# A nanobody against the helical face of a DUF433 protein

The surface this nanobody covers is mostly helical, with exposed leucines and alanines bordered by a short acidic loop. It belongs to a DUF433 domain-containing protein from Gammaproteobacteria. All structures and binding effects here are computed, and none is measured in a lab.

Target sequence: MQEDQLLKRITVDPAMFGGKPIIRGRRLAVEHVLGMLAAGDDIETLLEGYPWLQREDVLACLAHAHAPSQPANSNPTPNASESNPWK

Starting nanobody: EVQLVESGGGLVQAGGSLRLSCAASGFTVSKAVSYWYRQAPGKEREWVAAILRKGQPFYADSVKGRFTISRDNSKNTVYLQMNSLKPEDTAVYYCNVLRASSPFGFSSYWGQGTQVTVSS

Co-folded model of the target and the binder:
Amino acid sequence: MQEDQLLKRITVDPAMFGGKPIIRGRRLAVEHVLGMLAAGDDIETLLEGYPWLQREDVLACLAHAHAPSQPANSNPTPNASESNPWK
Amino acid sequence: EVQLVESGGGLVQAGGSLRLSCAASGFTVSKAVSYWYRQAPGKEREWVAAILRKGQPFYADSVKGRFTISRDNSKNTVYLQMNSLKPEDTAVYYCNVLRASSPFGFSSYWGQGTQVTVSS
């Protein structure tokens, strides 16, 4: 799966999670997926917990993550506005 | 204190190989998701590879088949084996880890980066 096609799966809705990056307009943010992976869930567990979620959606989260760099131990903010220096 | 120290970068001819290391301290690397990113001059930072806590690896299409991410838990270190290097692989390579910090949150930590230069 090419990265450009994967990243199209990441969308923004200002009414959801304050405009944080979400997956294909659904109520699940990129940071939620990354948090579950960091907590030790594997991809199969995520797919079981969200039947609509596709493997490519998880790959998109991995490819999208960390656009804005933060100092060590800071909370990540993978907001869709990360490429906008005004936010 | 969490620290990540990358090493193994350098100058190499196209077709060559390098092995990057990310030595971690202040946490157990097997309890985090580990990544490699890279950034070429004037370009946006680009994801390269990830290794999940259970050891599942994932790769960007541009490096799949040439790069291998791995982890040695006894040395608390993450590796990136880079084979068949191309001039397009020239970048600063960054190690990054995610550790759980709340039900759906995480803390992100970055290393300082190591330069990889591939000459034609």

Numbering runs sequentially along each chain, without an antibody scheme. At the start, the binder's CDR1, CDR2 and framework cover target L37, I43, L59, L62 and H66, while CDR3 lies over target L34 and A38. Every change is in the binder, and each mutant is built on the current lead, the best design up to that point.

## The CDR2 edge

Between the starting design and R53S, neither is predicted to be the better binder. R53 hydrogen bonds to the backbone of target A38 and A39 and packs against A39 and G40, whereas serine only grazes L37 and G40. The pose shifts and binder Y35 gains a hydrogen bond to the backbone of target L62, which may offset the loss. R53 stays.

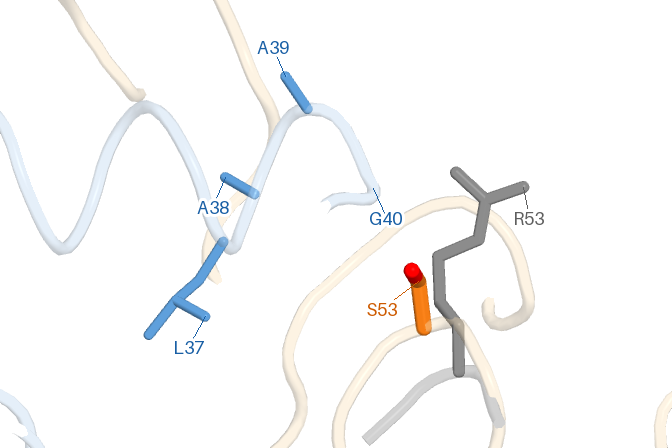
R53S beside target L37, A38, A39 and G40, with the old side chain gray, the new one orange and target residues blue. Only one of the repeated predictions is pictured each time, with dashes for its possible hydrogen bonds; the description keeps to bonds found in a majority of the models.

With Q56E, the modelled interaction is favoured. Glutamine hydrogen bonds to target E44, while glutamate forms a salt bridge with target R55 in a shifted pose. Binder W47 also picks up target L59. Pairing opposite charges beside a hydrophobic patch plausibly explains the gain, and this becomes the current lead.

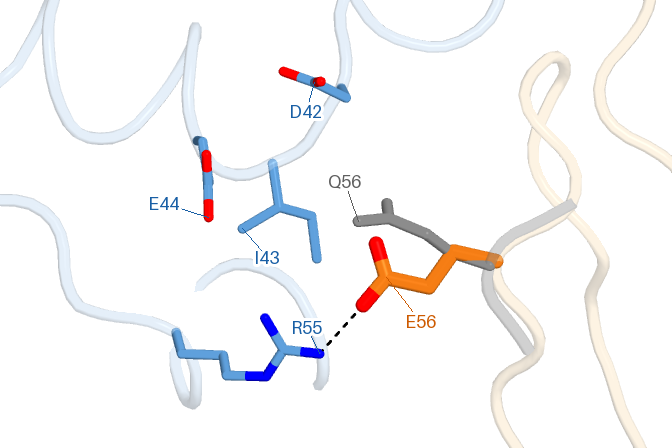
Q56E with target D42, I43, E44 and R55.

## CDR3 and neighbouring CDR1

The double mutant L98V with S108Y is predicted to lower affinity sharply. In the current lead, L98 packs against target L34 and S108 hydrogen bonds to target H66. The mutant cannot be placed reliably, so there are no new contacts to read. Valine may fall short, or tyrosine may crowd the histidine, but the two effects cannot be separated. Both are dropped.

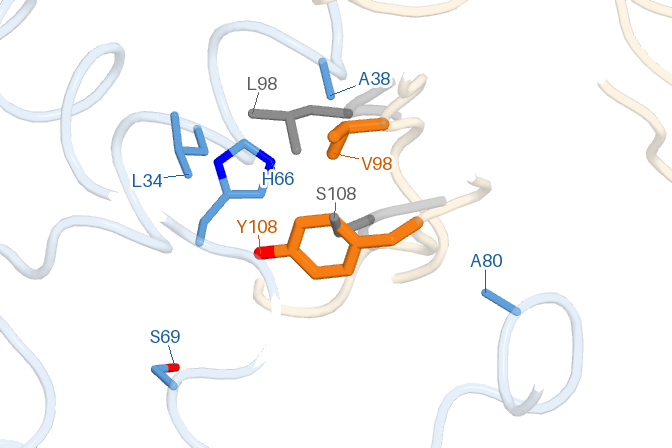
L98V and S108Y with target L34, A38, H66, S69 and A80.

Set S101R with F104G against the current lead, and the prediction favours neither. Neither original residue has a steady contact in this lead. Afterwards, R101 brushes target E82 and G104 brushes target E31, while the pose moves and binder W47 loses target L59. The pair is not kept.

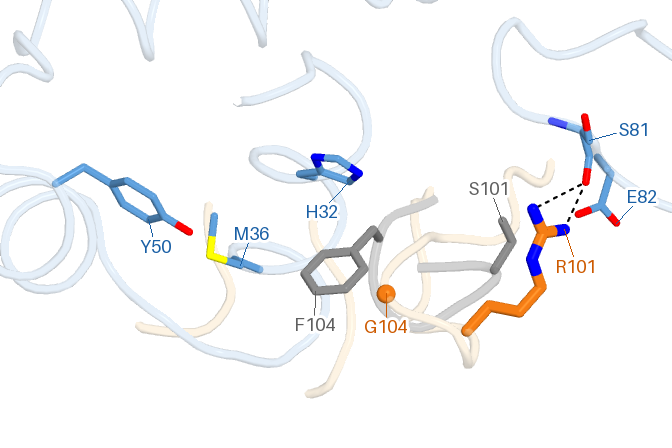
S101R and F104G with target H32, M36, Y50, S81 and E82.

Under Y35L with R99I, binding is expected to improve. Y35 in CDR1 packs against target L62, which the smaller leucine hardly reaches, and position 99 only skims target A38 either way. The pose shifts so that framework Y37 hydrogen bonds to the backbone of target L62 and framework R45 packs against target H66. Binder W47 loses target L59, and binder F58 loses L62.

The benefit may come from reseating the framework, though neither change can take the credit alone. Both go into the current lead.

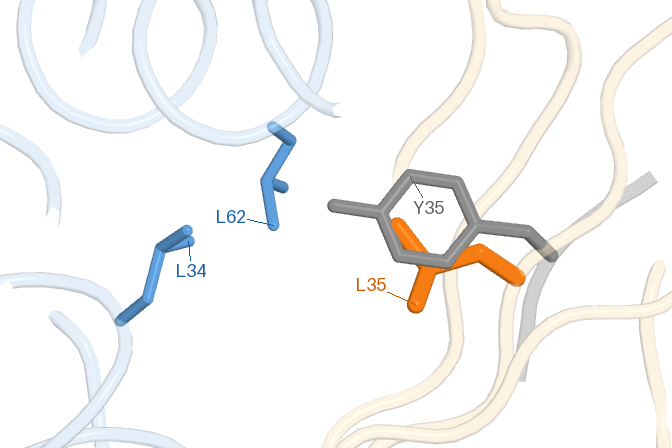
Y35L with target L34 and L62.

## The CDR3 tip

G105Y comes out as affinity-preserving in the model. The pose moves, but neither glycine nor tyrosine holds a steady contact with the target. An aromatic ring has little to offer without a surface to lie against, and G105 stays.

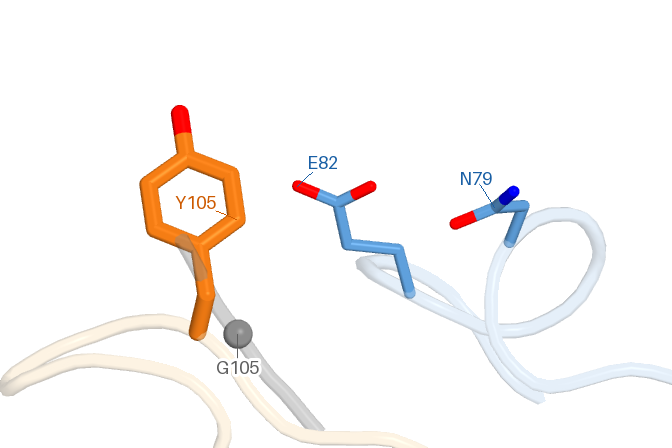
G105Y with target N79 and E82.

F104L and the current lead are predicted to bind about equally well. Phenylalanine has no persistent partner here, and leucine makes only glancing contact with target E31, G35 and M36 after a shift in pose. That seems too little buried surface to matter, so the change is left out.

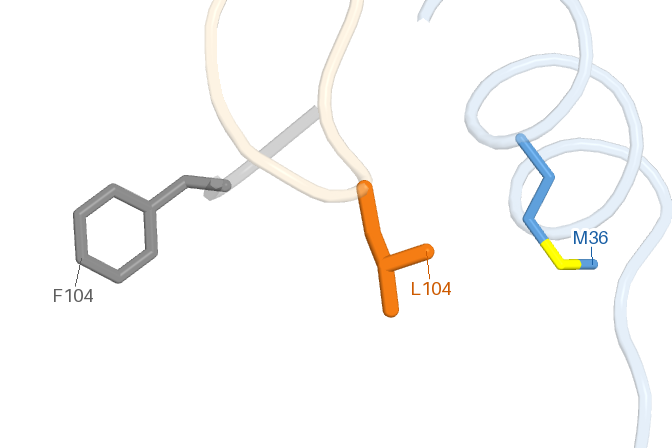
F104L near target M36, with the old binder laid onto the new pose.

S101A leaves the computed interaction essentially unaffected. Neither small side chain engages the target steadily. Elsewhere, binder Y94 gains target P85, and binder W110 trades target P68 for W86. These contacts with the target's tail bring no net benefit, and alanine is not adopted.

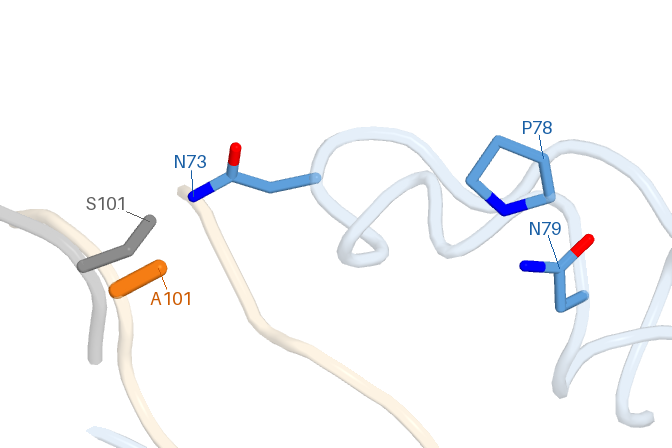
S101A with target N73, P78 and N79.

S101R, now on its own, is predicted to enhance affinity. Like serine, the arginine has no steady contact in this model. The pose shifts, with binder Y94 gaining target P85 and binder W110 losing P68, but much the same happens with alanine, so the contacts do not explain the gain.

Longer-range attraction to acidic residues such as target E82 is one possibility. The earlier tie involved both F104G and a different lead, so context may matter too. R101 joins the current lead.

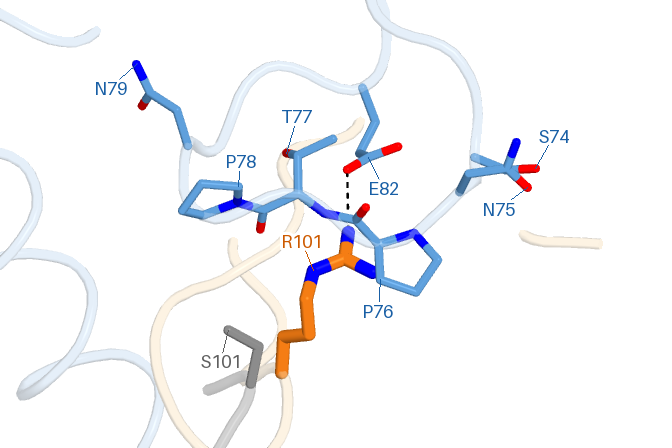
S101R with target S74, N75, P76, T77, P78, N79 and E82.

Between F104G alone and this new lead, the prediction again finds no winner. Position 104 lacks a steady contact before and after, while binder Q39 and Y94 lose target W86 and P85, respectively. Together with F104L, this suggests that the ring is dispensable, although removing it gains nothing. F104 remains.

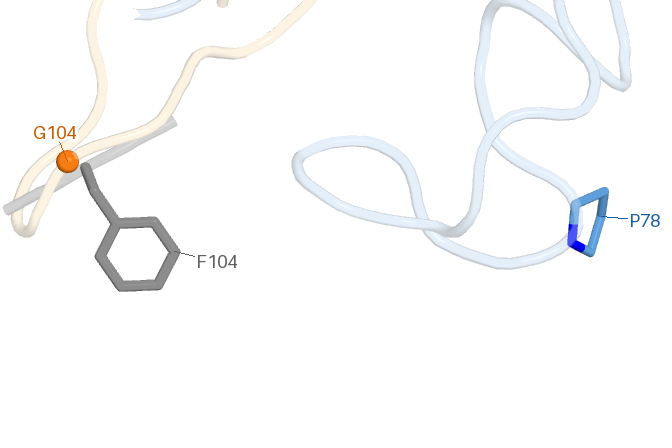
F104G with target P78.

## The patch around target L34, L37 and A38

With R53K, the predicted interaction is disfavoured. Lysine keeps the positive charge, the packing on target A39 and G40 and the hydrogen bond to the backbone of A38, but loses the bond to A39. Arginine's broad guanidinium group is better suited to bridging neighbouring carbonyls.

Serine loses both bonds and still ties in the starting design, so these bonds cannot be an absolute requirement. That mutant gains a bond elsewhere, whereas lysine gets no such compensation. R53 is retained.

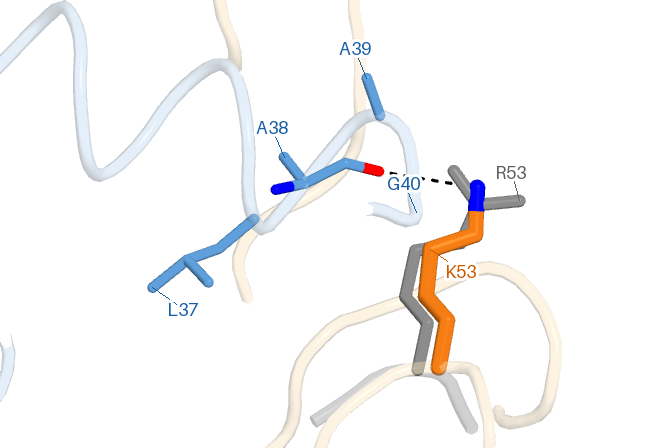
R53K with target L37, A38, A39 and G40.

V33S is modelled as strongly affinity-lowering. This CDR1 valine packs against target L37, and serine replaces that packing with a hydrogen bond to the same residue's backbone. The pose shifts, and binder Q39, R45 and Y94 lose their contacts with target P85 and W86. The likely lesson is that a new hydrogen bond does not pay for uncovering a hydrophobic side chain. V33 stays.

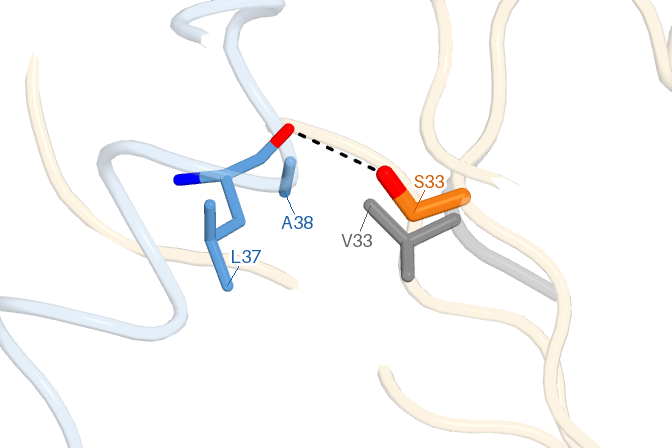
V33S with target L37 and A38.

Of the current lead and L98T, the better predicted binder is the current lead. Leucine reaches target L34, while the shorter, more polar threonine merely brushes A38 and H66. In the shifted pose, binder R45 gains target A67 and binder K54 forms a salt bridge with target D42, though binder Q39 loses target W86.

Those gains apparently cannot replace the leucine pairing. Needing length at position 98 would also fit the earlier double mutant containing L98V, and L98 is kept.

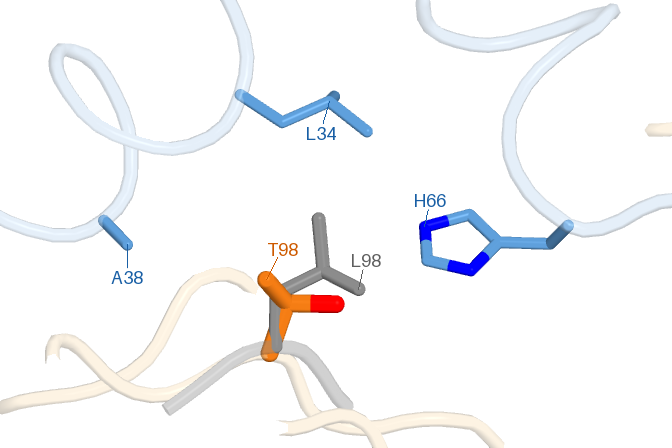
L98T with target L34, A38 and H66.

## CDR2 beside target D42 and I43

Under F58L, the modelled interaction is favoured. Phenylalanine packs against target I43, R55 and L59, and leucine keeps just the two aliphatic partners. The pose adjusts, and binder Q39, R45 and Y94 let go of target P85 and W86.

A shorter contact list does not explain an improvement, though leucine may fit between I43 and L59 more comfortably than a rigid ring. Since V33S sheds the same tail contacts, their loss is probably not what hurts that mutant. F58L becomes the current lead.

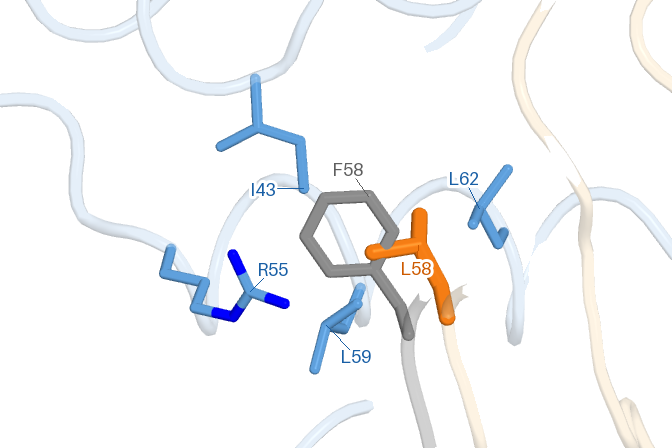
F58L with target I43, R55, L59 and L62.

L52F is predicted to lower affinity. Leucine packs against target L37 and D42, and phenylalanine keeps both and adds I43. However, the pose shifts, binder W47 loses target A63, and the salt bridge from binder E56 to target R55 breaks. The extra bulk seems to buy one local contact at the cost of more useful ones, so L52 stays.

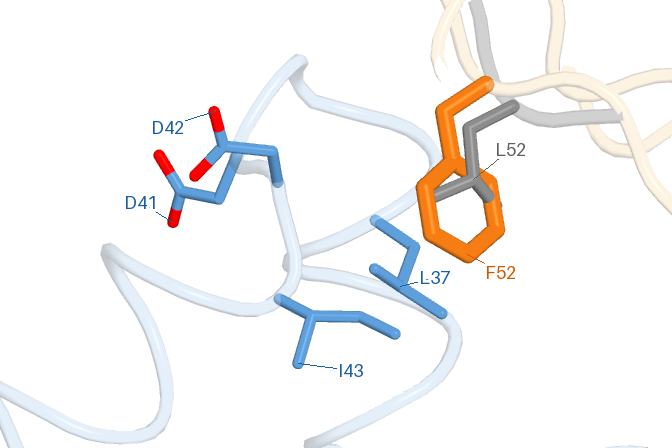
L52F with target L37, D41, D42 and I43.

Between L58V and the current lead, neither is expected to bind better. Valine keeps target L59 but no longer reaches I43, which binder L52 picks up as the pose moves. A neighbour covering the vacated surface may explain why shortening is tolerated here. L58 is kept.

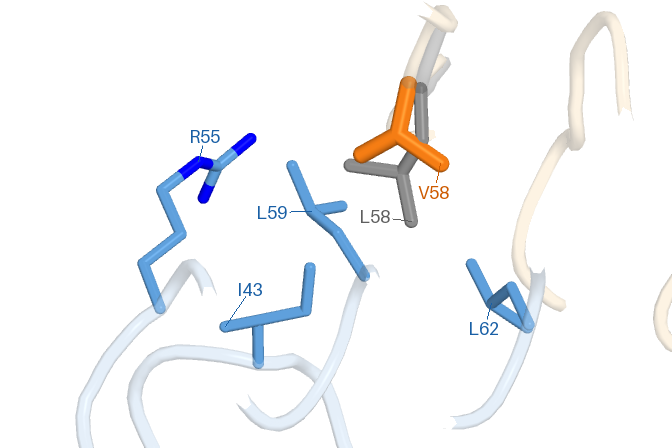
L58V with target I43, R55, L59 and L62.

With K54H, predicted binding is about unchanged. Lysine only skims target G40 and D42 in this lead, while histidine packs against D42 in a shifted pose. The salt bridge K54 makes in the starting design is already absent, so there is probably little to lose. The change is not carried forward.

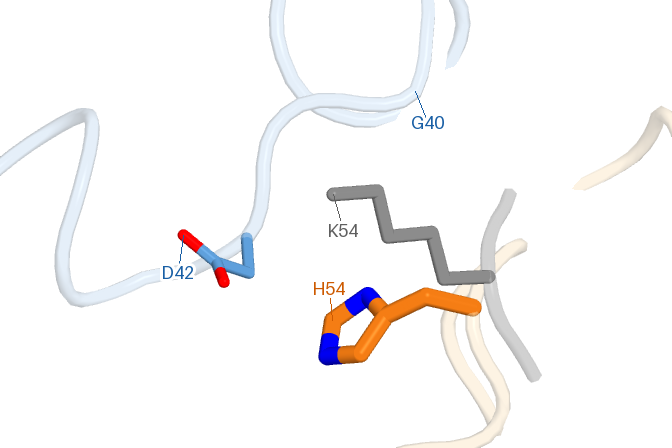
K54H with target G40 and D42.

## The assembled interface

The best design overall carries Y35L, Q56E, F58L, R99I and S101R. It is predicted to bind far better than the start, and its interface is modelled with confidence. In this model binder R101 does form a salt bridge with target E82, a contact not seen when the change first enters the lead.

Final nanobody: EVQLVESGGGLVQAGGSLRLSCAASGFTVSKAVSLWYRQAPGKEREWVAAILRKGEPLYADSVKGRFTISRDNSKNTVYLQMNSLKPEDTAVYYCNVLIARSPFGFSSYWGQGTQVTVSS

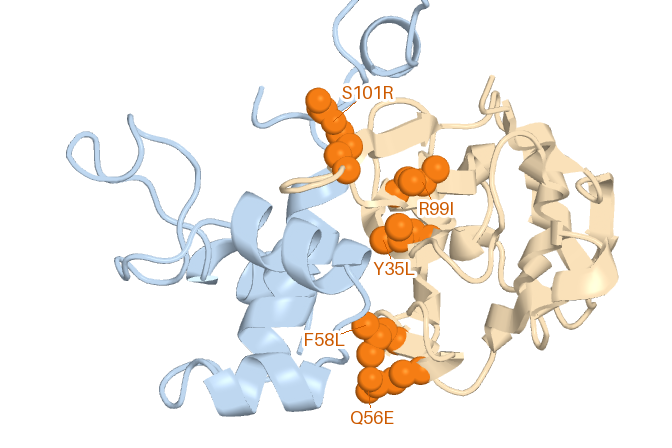
The whole final complex, with the target pale blue, the binder pale orange and side chains that differ from the start as orange spheres.

## What this target wants

The predictions favour aliphatic side chains of the right size over the target's hydrophobic face. That means binder V33 and L52 on target L37, binder L98 on target L34, and leucine or valine at binder position 58 against target L59. Binder W47, Y37, R45 and W110 cover the helix running from target L59 to H66, and binder F106 lies over target E31, L34 and G35, though none of these five is varied here.

At the rim, the models favour glutamate at binder position 56 facing target R55, arginine over lysine at 53 for the backbone of target A38 and A39, and arginine at 101 near target E82. L35 and I99 are supported only as a pair. Binder positions 54, 104 and 105 tolerate the replacements tried.

The predictions argue against small polar residues at binder positions 33 and 98, phenylalanine at 52, and L98V combined with S108Y. Contacts with target P85 and W86 come and go without tracking predicted affinity, so they are a poor reason to keep a change.